The target is an Hsp20/alpha crystallin family protein from Chloroflexota. Its binding site combines a largely hydrophobic helix near the N terminus with a group of strands and loops rich in charged side chains.

Target sequence: MSLYYVSPHRLARRIAALSESQRPDVHIPVDVTADEEGFTLIALVPGLAPDQVSIEVLEETITLRGEFQAPETGEGVRVLLSERPTGRFSRTLRLPASLDAARAEADVKQGVLTVRVPKAESAKAKQIKVKAK

The starting design is a helical minibinder of 86 residues: SMEDEFYEFYKRYKNDEEELRRKSREFIREKGLSEEDIIRYSVRVMVVYANISIPKAREFLSELDSIEDLFILAVILYYVFYGKHV

Folding the sequences together gives this model.
């Protein structure tokens, strides 16, 4: 519990300031496929370990976040070419069904992030029992 | 949609704090909004439109104590972030 009143207007300004202070995101390629049970996302994240990628699921949206590290440039090092993407990425995808976050799974192998997220049970086709009246 | 209604609500009342507060209470009652509903909309706008993580969004929301303040935050956030995407 706060010891003093927090105005929703001031809090909104803090939130907007945080959002504006974020550097522009690096683009990452993402493929999405679907089947009757859910969705599979495949993203290219070369050089990232599993603990360097964050996956957030919210209703029908999924957000992939992470950061490609900038190369270290010490004394006596001159950069002659720098084409590798560096910096933060954040991709939010809105899928055509509600998602089951609790059953979502992900792994990173050889720089490829694979996410499997099932549809929520309410979004699946269901067989219903016909009752006599 | 409720997202559009949140956006339009703040747009309409943003210049009169007393009326904003009064109309907020009316809107919450008339739409039957629970605290959980308002939190869900607030997290959604922060995550989807403002690029803020779920844990950070929940941290911000924990700073407010009343349903009225939570609602006012939500409609401000929709006005600021959602309107640029519609």
């Amino acid at each position: 519990m706060s010891l003093y009143y927090v105005s929703p207007h001031r809090l909104a300004r803090r939130i907007a300031a945080l959002s504006e202070s974020q550097r522009p995101d690096v683009h990452i390629p993402v493929d999405v496929t679907a089947d009757e049970e859910g969705f599979t996302l495949i993203a290219l994240v070369p050089g990232l370990a599993p603990d360097q990628v964050s996956i957030e699921v919210l209703e029908e949206t999924i957000t992939l976040r992470g950061e490609f590290q900038a190369p270290e440039t010490g004394e006596g090092v001159r950069v002659l070419l720098s084409e590798r993407p560096t910096g933060r990425f954040s991709r939010t995808l809105r899928l055509p069904a509600s998602l089951d976050a609790a059953r979502a799974e992900a792994d990173v192998k050889q720089g490829v992030l694979t996410v499997r997220v099932p549809k929520a049970e309410s979004a699946k086709a269901k067989q219903i029992k016909v009752k006599a009246k | 949609s409720m997202e559009d209604e949140f956006y339009e609500f703040y747009k309409r009342y943003k210049n009169d704090e007393e009326e904003l507060r009064r109309k907020s209470r009316e809107f919450i009652r008339e739409k039957g909004l629970s605290e959980e509903d308002i939190i869900r909309y607030s997290v959604r706008v922060m995550v989807v439109y403002a690029n803020i993580s779920i844990p950070k969004a929940r941290e911000f929301l924990s700073e407010l104590d009343s349903i009225e303040d939570l609602f006012i935050l939500a409609v401000i956030l929709y006005y600021v972030f959602y309107g640029k995407h519609v």

All structures here are modeled, so every effect on binding is a prediction and not a measurement.

At the start, binder helices 4 and 5 cover L11, A12, I15 and L18 of the target helix. Binder helix 3 lies against target L58, E59 and E60, and the loop after it hydrogen bonds to target Q22, D25, R65 and S90. Each design is built from the running best and compared with it, beginning with this one.

R40M/R44A/N51A/I52Q is strongly disfavored by the calculation. In the parent, binder R40 and R44 on helix 3 form salt bridges with target E59, and R44 also with E60, while loop residues N51 and I52 hydrogen bond to target R65. The substitutions remove both charges and the N51 amide, and the variant cannot be placed reliably on the target. The loss of polar pairing is a plausible cause, though no single substitution can be blamed.

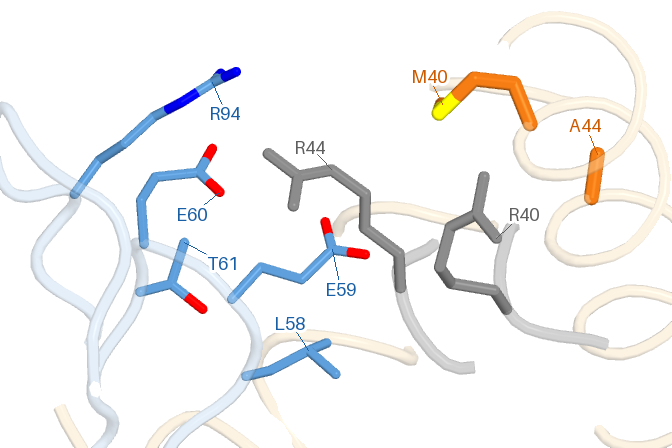
R44A and R40M overlaid on the parent pose, with old side chains gray, new ones orange and target L58, E59, E60, T61 and R94 blue. Each close-up shows one of several predicted models, with close polar atoms joined by dashes; the text goes by what most predictions agree on, which may be fewer bonds.

The calculation also strongly disfavors R21E/R40Q/A50N/I76Q. Beforehand, binder R21 hydrogen bonds to target Y5, R40 pairs with E59, the A50 backbone bonds to S19, and I76 on helix 5 rests against H9 and A12. Glutamine probably suits that last nonpolar contact poorly, but no dependable complex emerges in which to check.

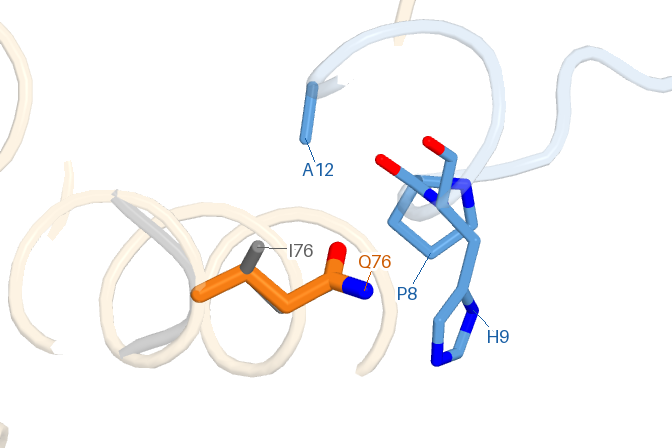
I76Q superposed on the parent pose, beside target P8, H9 and A12.

F60L/D65S/I67K is about neutral and is not kept. On helix 4, binder F60 spans target L11, I15 and L18, whereas the smaller leucine retains only I15. The other two positions make little or no contact in either form. A new contact between binder V48 and target T92 may offset the lost packing.

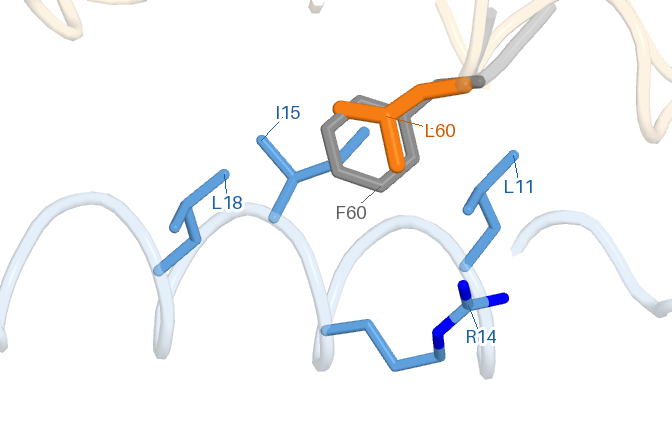
F60L with target L11, R14, I15 and L18.

I52Q/I54Y/F81W is disfavored. Binder position 52 trades a backbone hydrogen bond to target R65 for a bond to S19, and position 54 hydrogen bonds to target E56 instead of packing against it. Tryptophan at binder position 81 keeps target A16 and S19 but loses I15, and the salt bridges to target E59 also disappear. Reduced nonpolar contact may contribute to the decline.

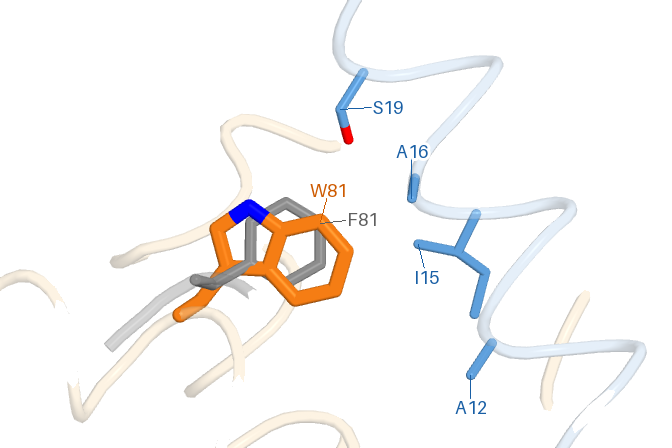
F81W with target A12, I15, A16 and S19.

The calculation is essentially indifferent to R12K/V47I/I54E, so the starting design remains the running best. The binder shifts: position 47 on helix 3 leaves target L58 for R65 and R88, position 54 leaves target E56, and position 12 stays out of contact. The salt bridges to target E59 are lost, but binder M2 and E3 now reach E59 and L58, which may compensate.

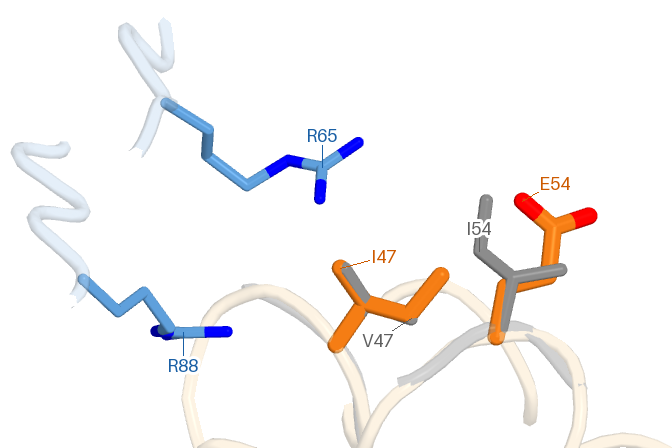
V47I and I54E near target R65 and R88, with the parent binder superposed on the new pose.

E17Y/Y49L is favored and becomes the running best. Binder E17 on helix 2 only grazes target H9, whereas tyrosine packs against it, and binder Y10 gains a hydrogen bond to the same histidine. Position 49 gives up a marginal contact with target R94. Elsewhere, binder I52 gains target I15, and N51 exchanges its bond to target D25 for one to the Q22 backbone. An aromatic ring is a natural partner for histidine, although the two substitutions are not tested separately.

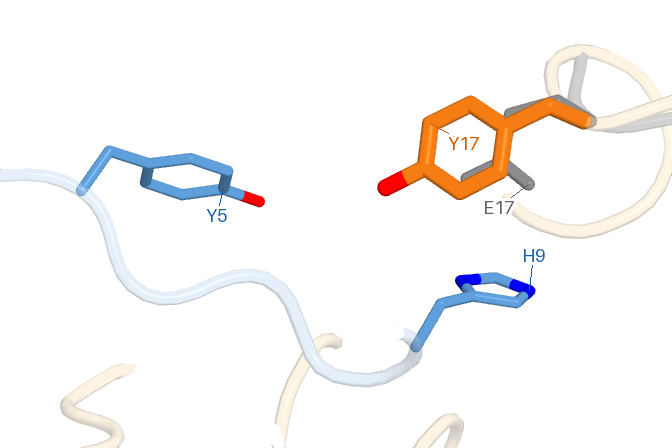
E17Y with target Y5 and H9.

Adding E63Q/L64V/D69S is favored too, and all three are carried forward. Binder position 63 on helix 4 loses its salt bridge to target R14, but packs against L11 and forms a main-chain hydrogen bond with V6. The shorter V64 loosens its contact with target V6 and L11, while S69 stays against P8. Binder D65 gains target Y5, and F81 takes over from L73 on target I15. A better fit along the target's N-terminal segment may account for the gain.

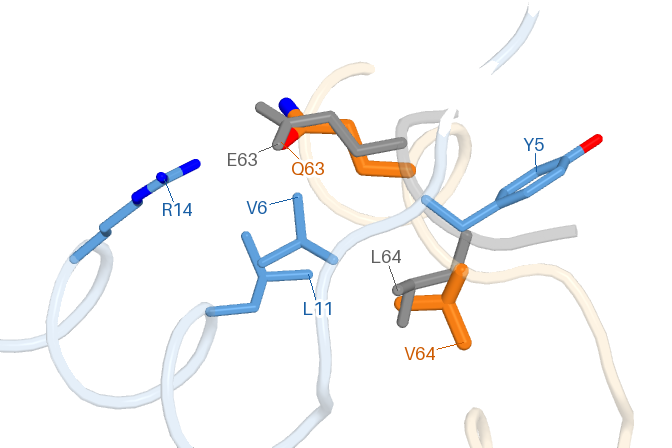
E63Q and L64V with target Y5, V6, L11 and R14.

I52L/S62E/L73E/I76L is heavily disfavored. In the running best, binder L73 and I76 on helix 5 together cover target P8, H9, L11 and A12, I52 touches target I15 and L18, and S62 is peripheral. The variant has no trustworthy placement. A carboxylate at position 73 on this nonpolar face is the likeliest cause, though the altered branching at 52 and 76 could also matter.

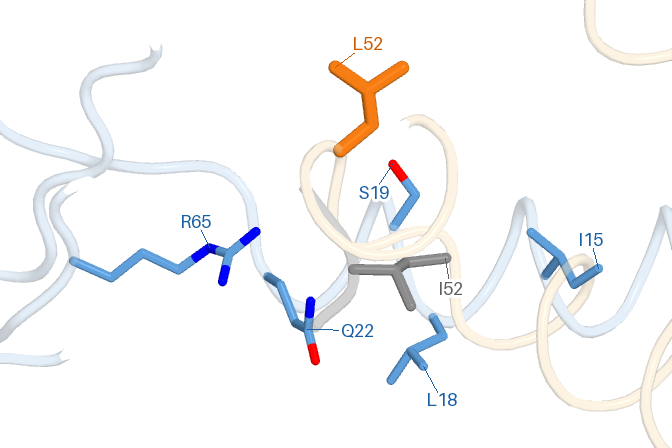
I52L overlaid on the parent pose, with target I15, L18, S19, Q22 and R65.

For D4E/F60L/Q63E, the calculation is strongly unfavorable. Leucine at binder position 60 only skims target L11, I15 and L18, against which phenylalanine packs. Binder E63 recovers the salt bridge to target R14 but loses V6 and L11, and position 4 on helix 1 makes no steady contact. Coverage of the target helix thins, yet F60L is tolerated in an earlier design, so these contacts explain the size of the drop poorly.

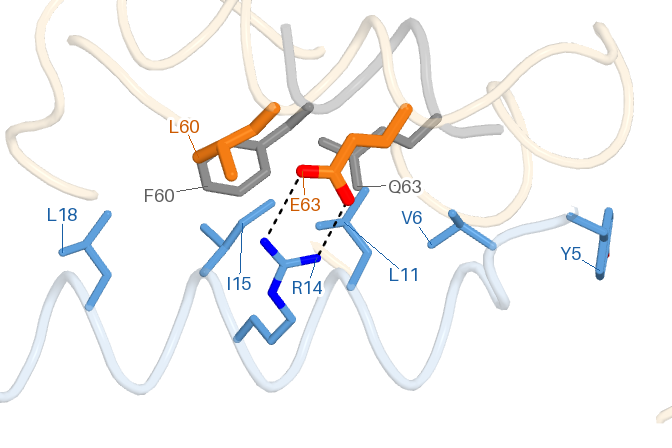
F60L and Q63E with target Y5, V6, L11, R14, I15 and L18.

A50L/S53T/F60R/L77K is disfavored by a wide margin. Binder F60 and L77 both pack against target I15 in the parent, while A50 bonds through its backbone to target S19 and S53 lies at the edge of the interface. No reliable complex is obtained. Arginine and lysine presumably fare badly on the hydrophobic helix, where target R14 is already positive.

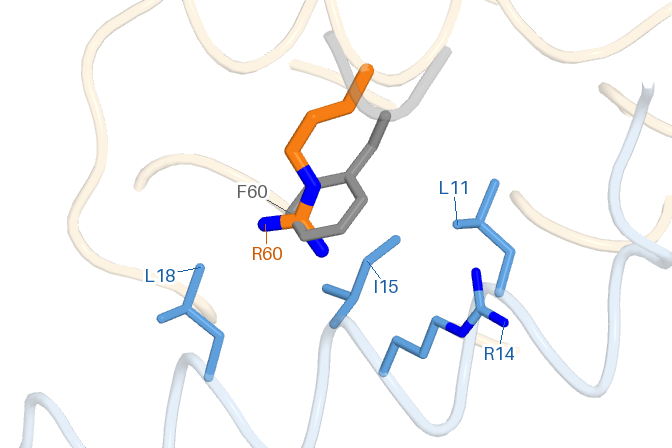
F60R superposed on the parent pose, with target L11, R14, I15 and L18.

The calculation strongly disfavors R40Y/V43L/I54V/K84W. Binder positions 40, 43 and 54 lose target E59, L58 and E56, respectively, and position 84 has no steady partner before or after. Even the unchanged binder R44 loses its salt bridges. This side of the interface appears to come away as a unit, perhaps through the combined loss of charge and change of shape.

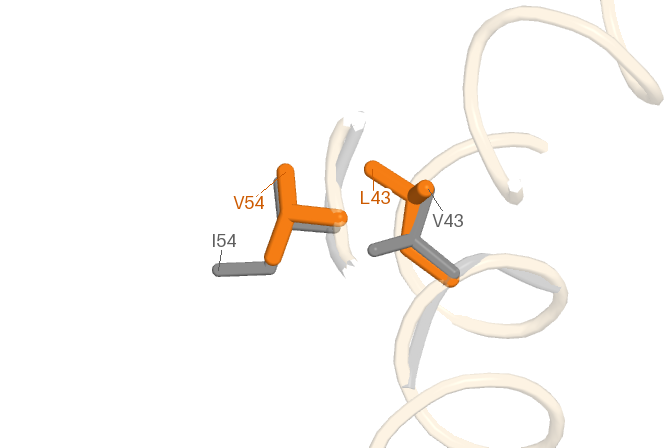
I54V and V43L, with the parent binder superposed on the new pose and no target residue near enough to draw.

K14R/S42G/F60L/Q63E is favored and replaces the running best. Binder L60 packs only against target I15, while E63 gives up the bond to target V6 but holds both the L11 packing and the R14 salt bridge. Binder positions 14, in a loop, and 42, on helix 3, have no steady target contact in either form. The same F60L/Q63E pair is strongly disfavored alongside D4E, so its effect depends on context. Residues outside the interface may adjust how the helices sit, but the contacts do not establish this.

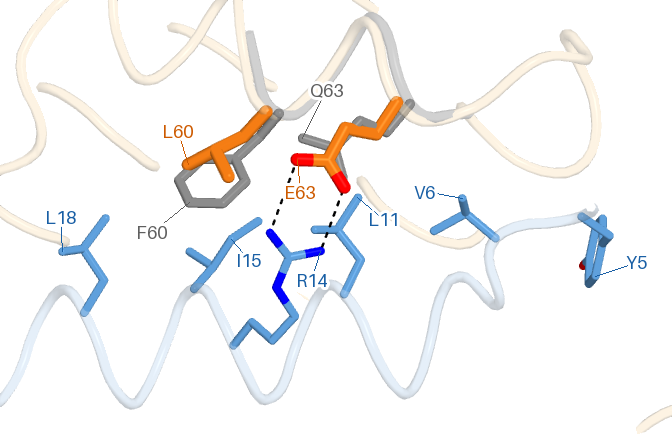
F60L and Q63E beside target Y5, V6, L11, R14, I15 and L18.

Y10K/R40D/R44Q/L60Y is sharply disfavored. It replaces the binder residues that hydrogen bond to target H9, pair with E59 and E60, and pack against I15, and it leaves the binding mode uncertain. Aspartate at position 40 would face a target glutamate with neither arginine left to balance it, making repulsion a reasonable partial explanation.

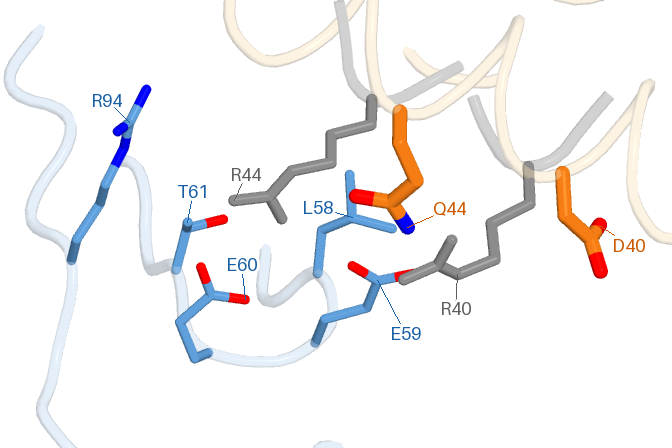
R44Q and R40D overlaid on the parent pose, with target L58, E59, E60, T61 and R94.

A50D/L60R/I72N is likewise strongly disfavored. In the running best, the binder A50 backbone bonds to target S19, L60 meets target I15, and I72 meets target P8. All three become charged or polar, and no credible arrangement results. As with F60R, the target's nonpolar surface probably offers too little to repay stripping water from such groups.

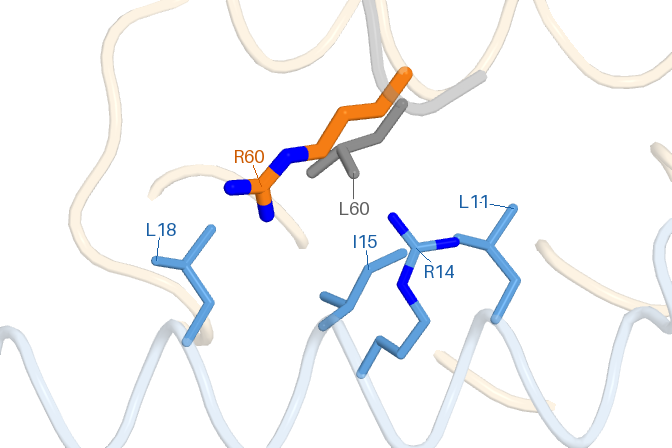
L60R superposed on the parent pose, with target L11, R14, I15 and L18.

The calculation weighs heavily against R40K/N51S/L73R. Lysine preserves the charge facing target E59, but serine may be too short to bridge target Q22, R65 and S90 as binder N51 does. Arginine at binder position 73 would put charge against target L11 and A12. The variant cannot be positioned with confidence, echoing the design containing L73E and suggesting that neither charge suits this position.

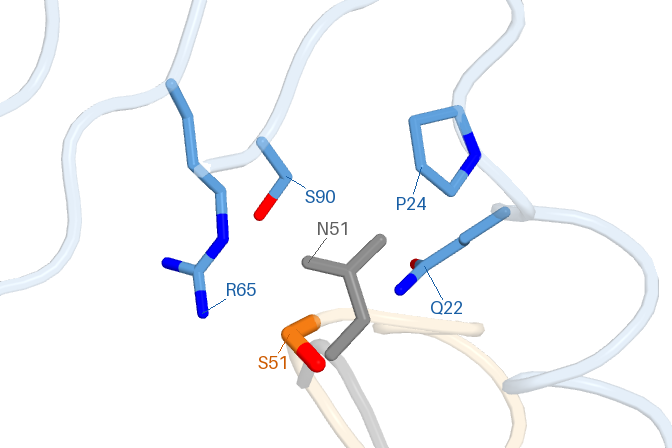
N51S overlaid on the parent pose, with target Q22, P24, R65 and S90.

I54Q/K56W is strongly disfavored. On helix 4 of the parent, binder I54 packs against target E56 and bonds to it through the backbone, while binder K56 lies against target L18. The variant yields no dependable pose. Since a design containing I54E is neutral, polarity at 54 alone is an unconvincing cause; crowding by tryptophan is possible but unproven.

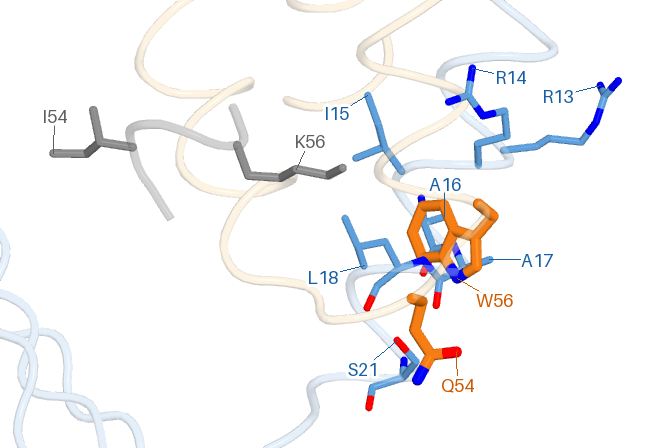
I54Q and K56W superposed on the parent pose, with target R13 through L18 and S21.

The best design overall is E17Y/Y49L/L64V/D69S/K14R/S42G/F60L, with position 63 returned to its original glutamate. The calculation strongly favors it over the start and models its interface with confidence.

Final sequence: SMEDEFYEFYKRYRNDYEELRRKSREFIREKGLSEEDIIRYGVRVMVVLANISIPKARELLSEVDSIESLFILAVILYYVFYGKHV

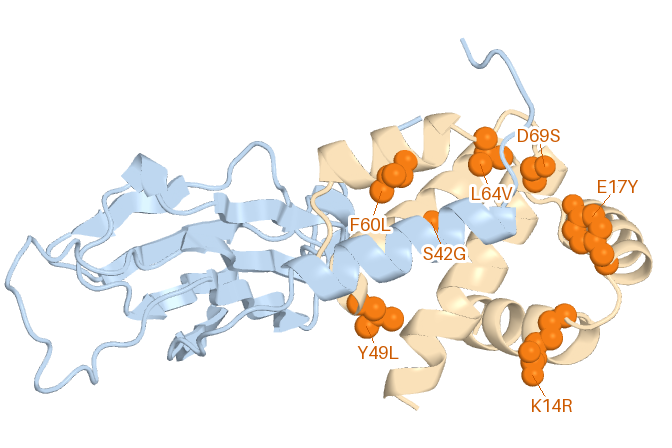
The final complex, with the target pale blue, the binder pale orange and side chains that differ from the start as orange spheres.

Against this target, the predictions favor a hydrophobic face along target P8, L11, A12, I15 and L18, supplied by binder M46, I52, L60, I72, L73, I76, L77 and F81. Position 60 accepts leucine or phenylalanine, depending on context. At the margins, the favored design places tyrosines at binder positions 10 and 17 around target H9, and glutamate at 63 beside target R14, where glutamine also serves with different contacts.

On the strand side, the predictions favor binder arginines at 40 and 44 opposite target E59 and E60, compact nonpolar residues at 43 and 47 against target L58, and isoleucine at 54 against target E56, although one shifted pose forgoes several of these contacts at no clear cost. A small residue at binder position 50 and asparagine at 51 maintain the hydrogen bonds to target S19, Q22, R65 and S90. The changes to avoid are charged or polar residues within the hydrophobic face, especially at 60, 73 and 77, removal of both arginines, shortening of N51 and possibly bulk at 56. Because every design carries several substitutions, each of these positional preferences remains an inference.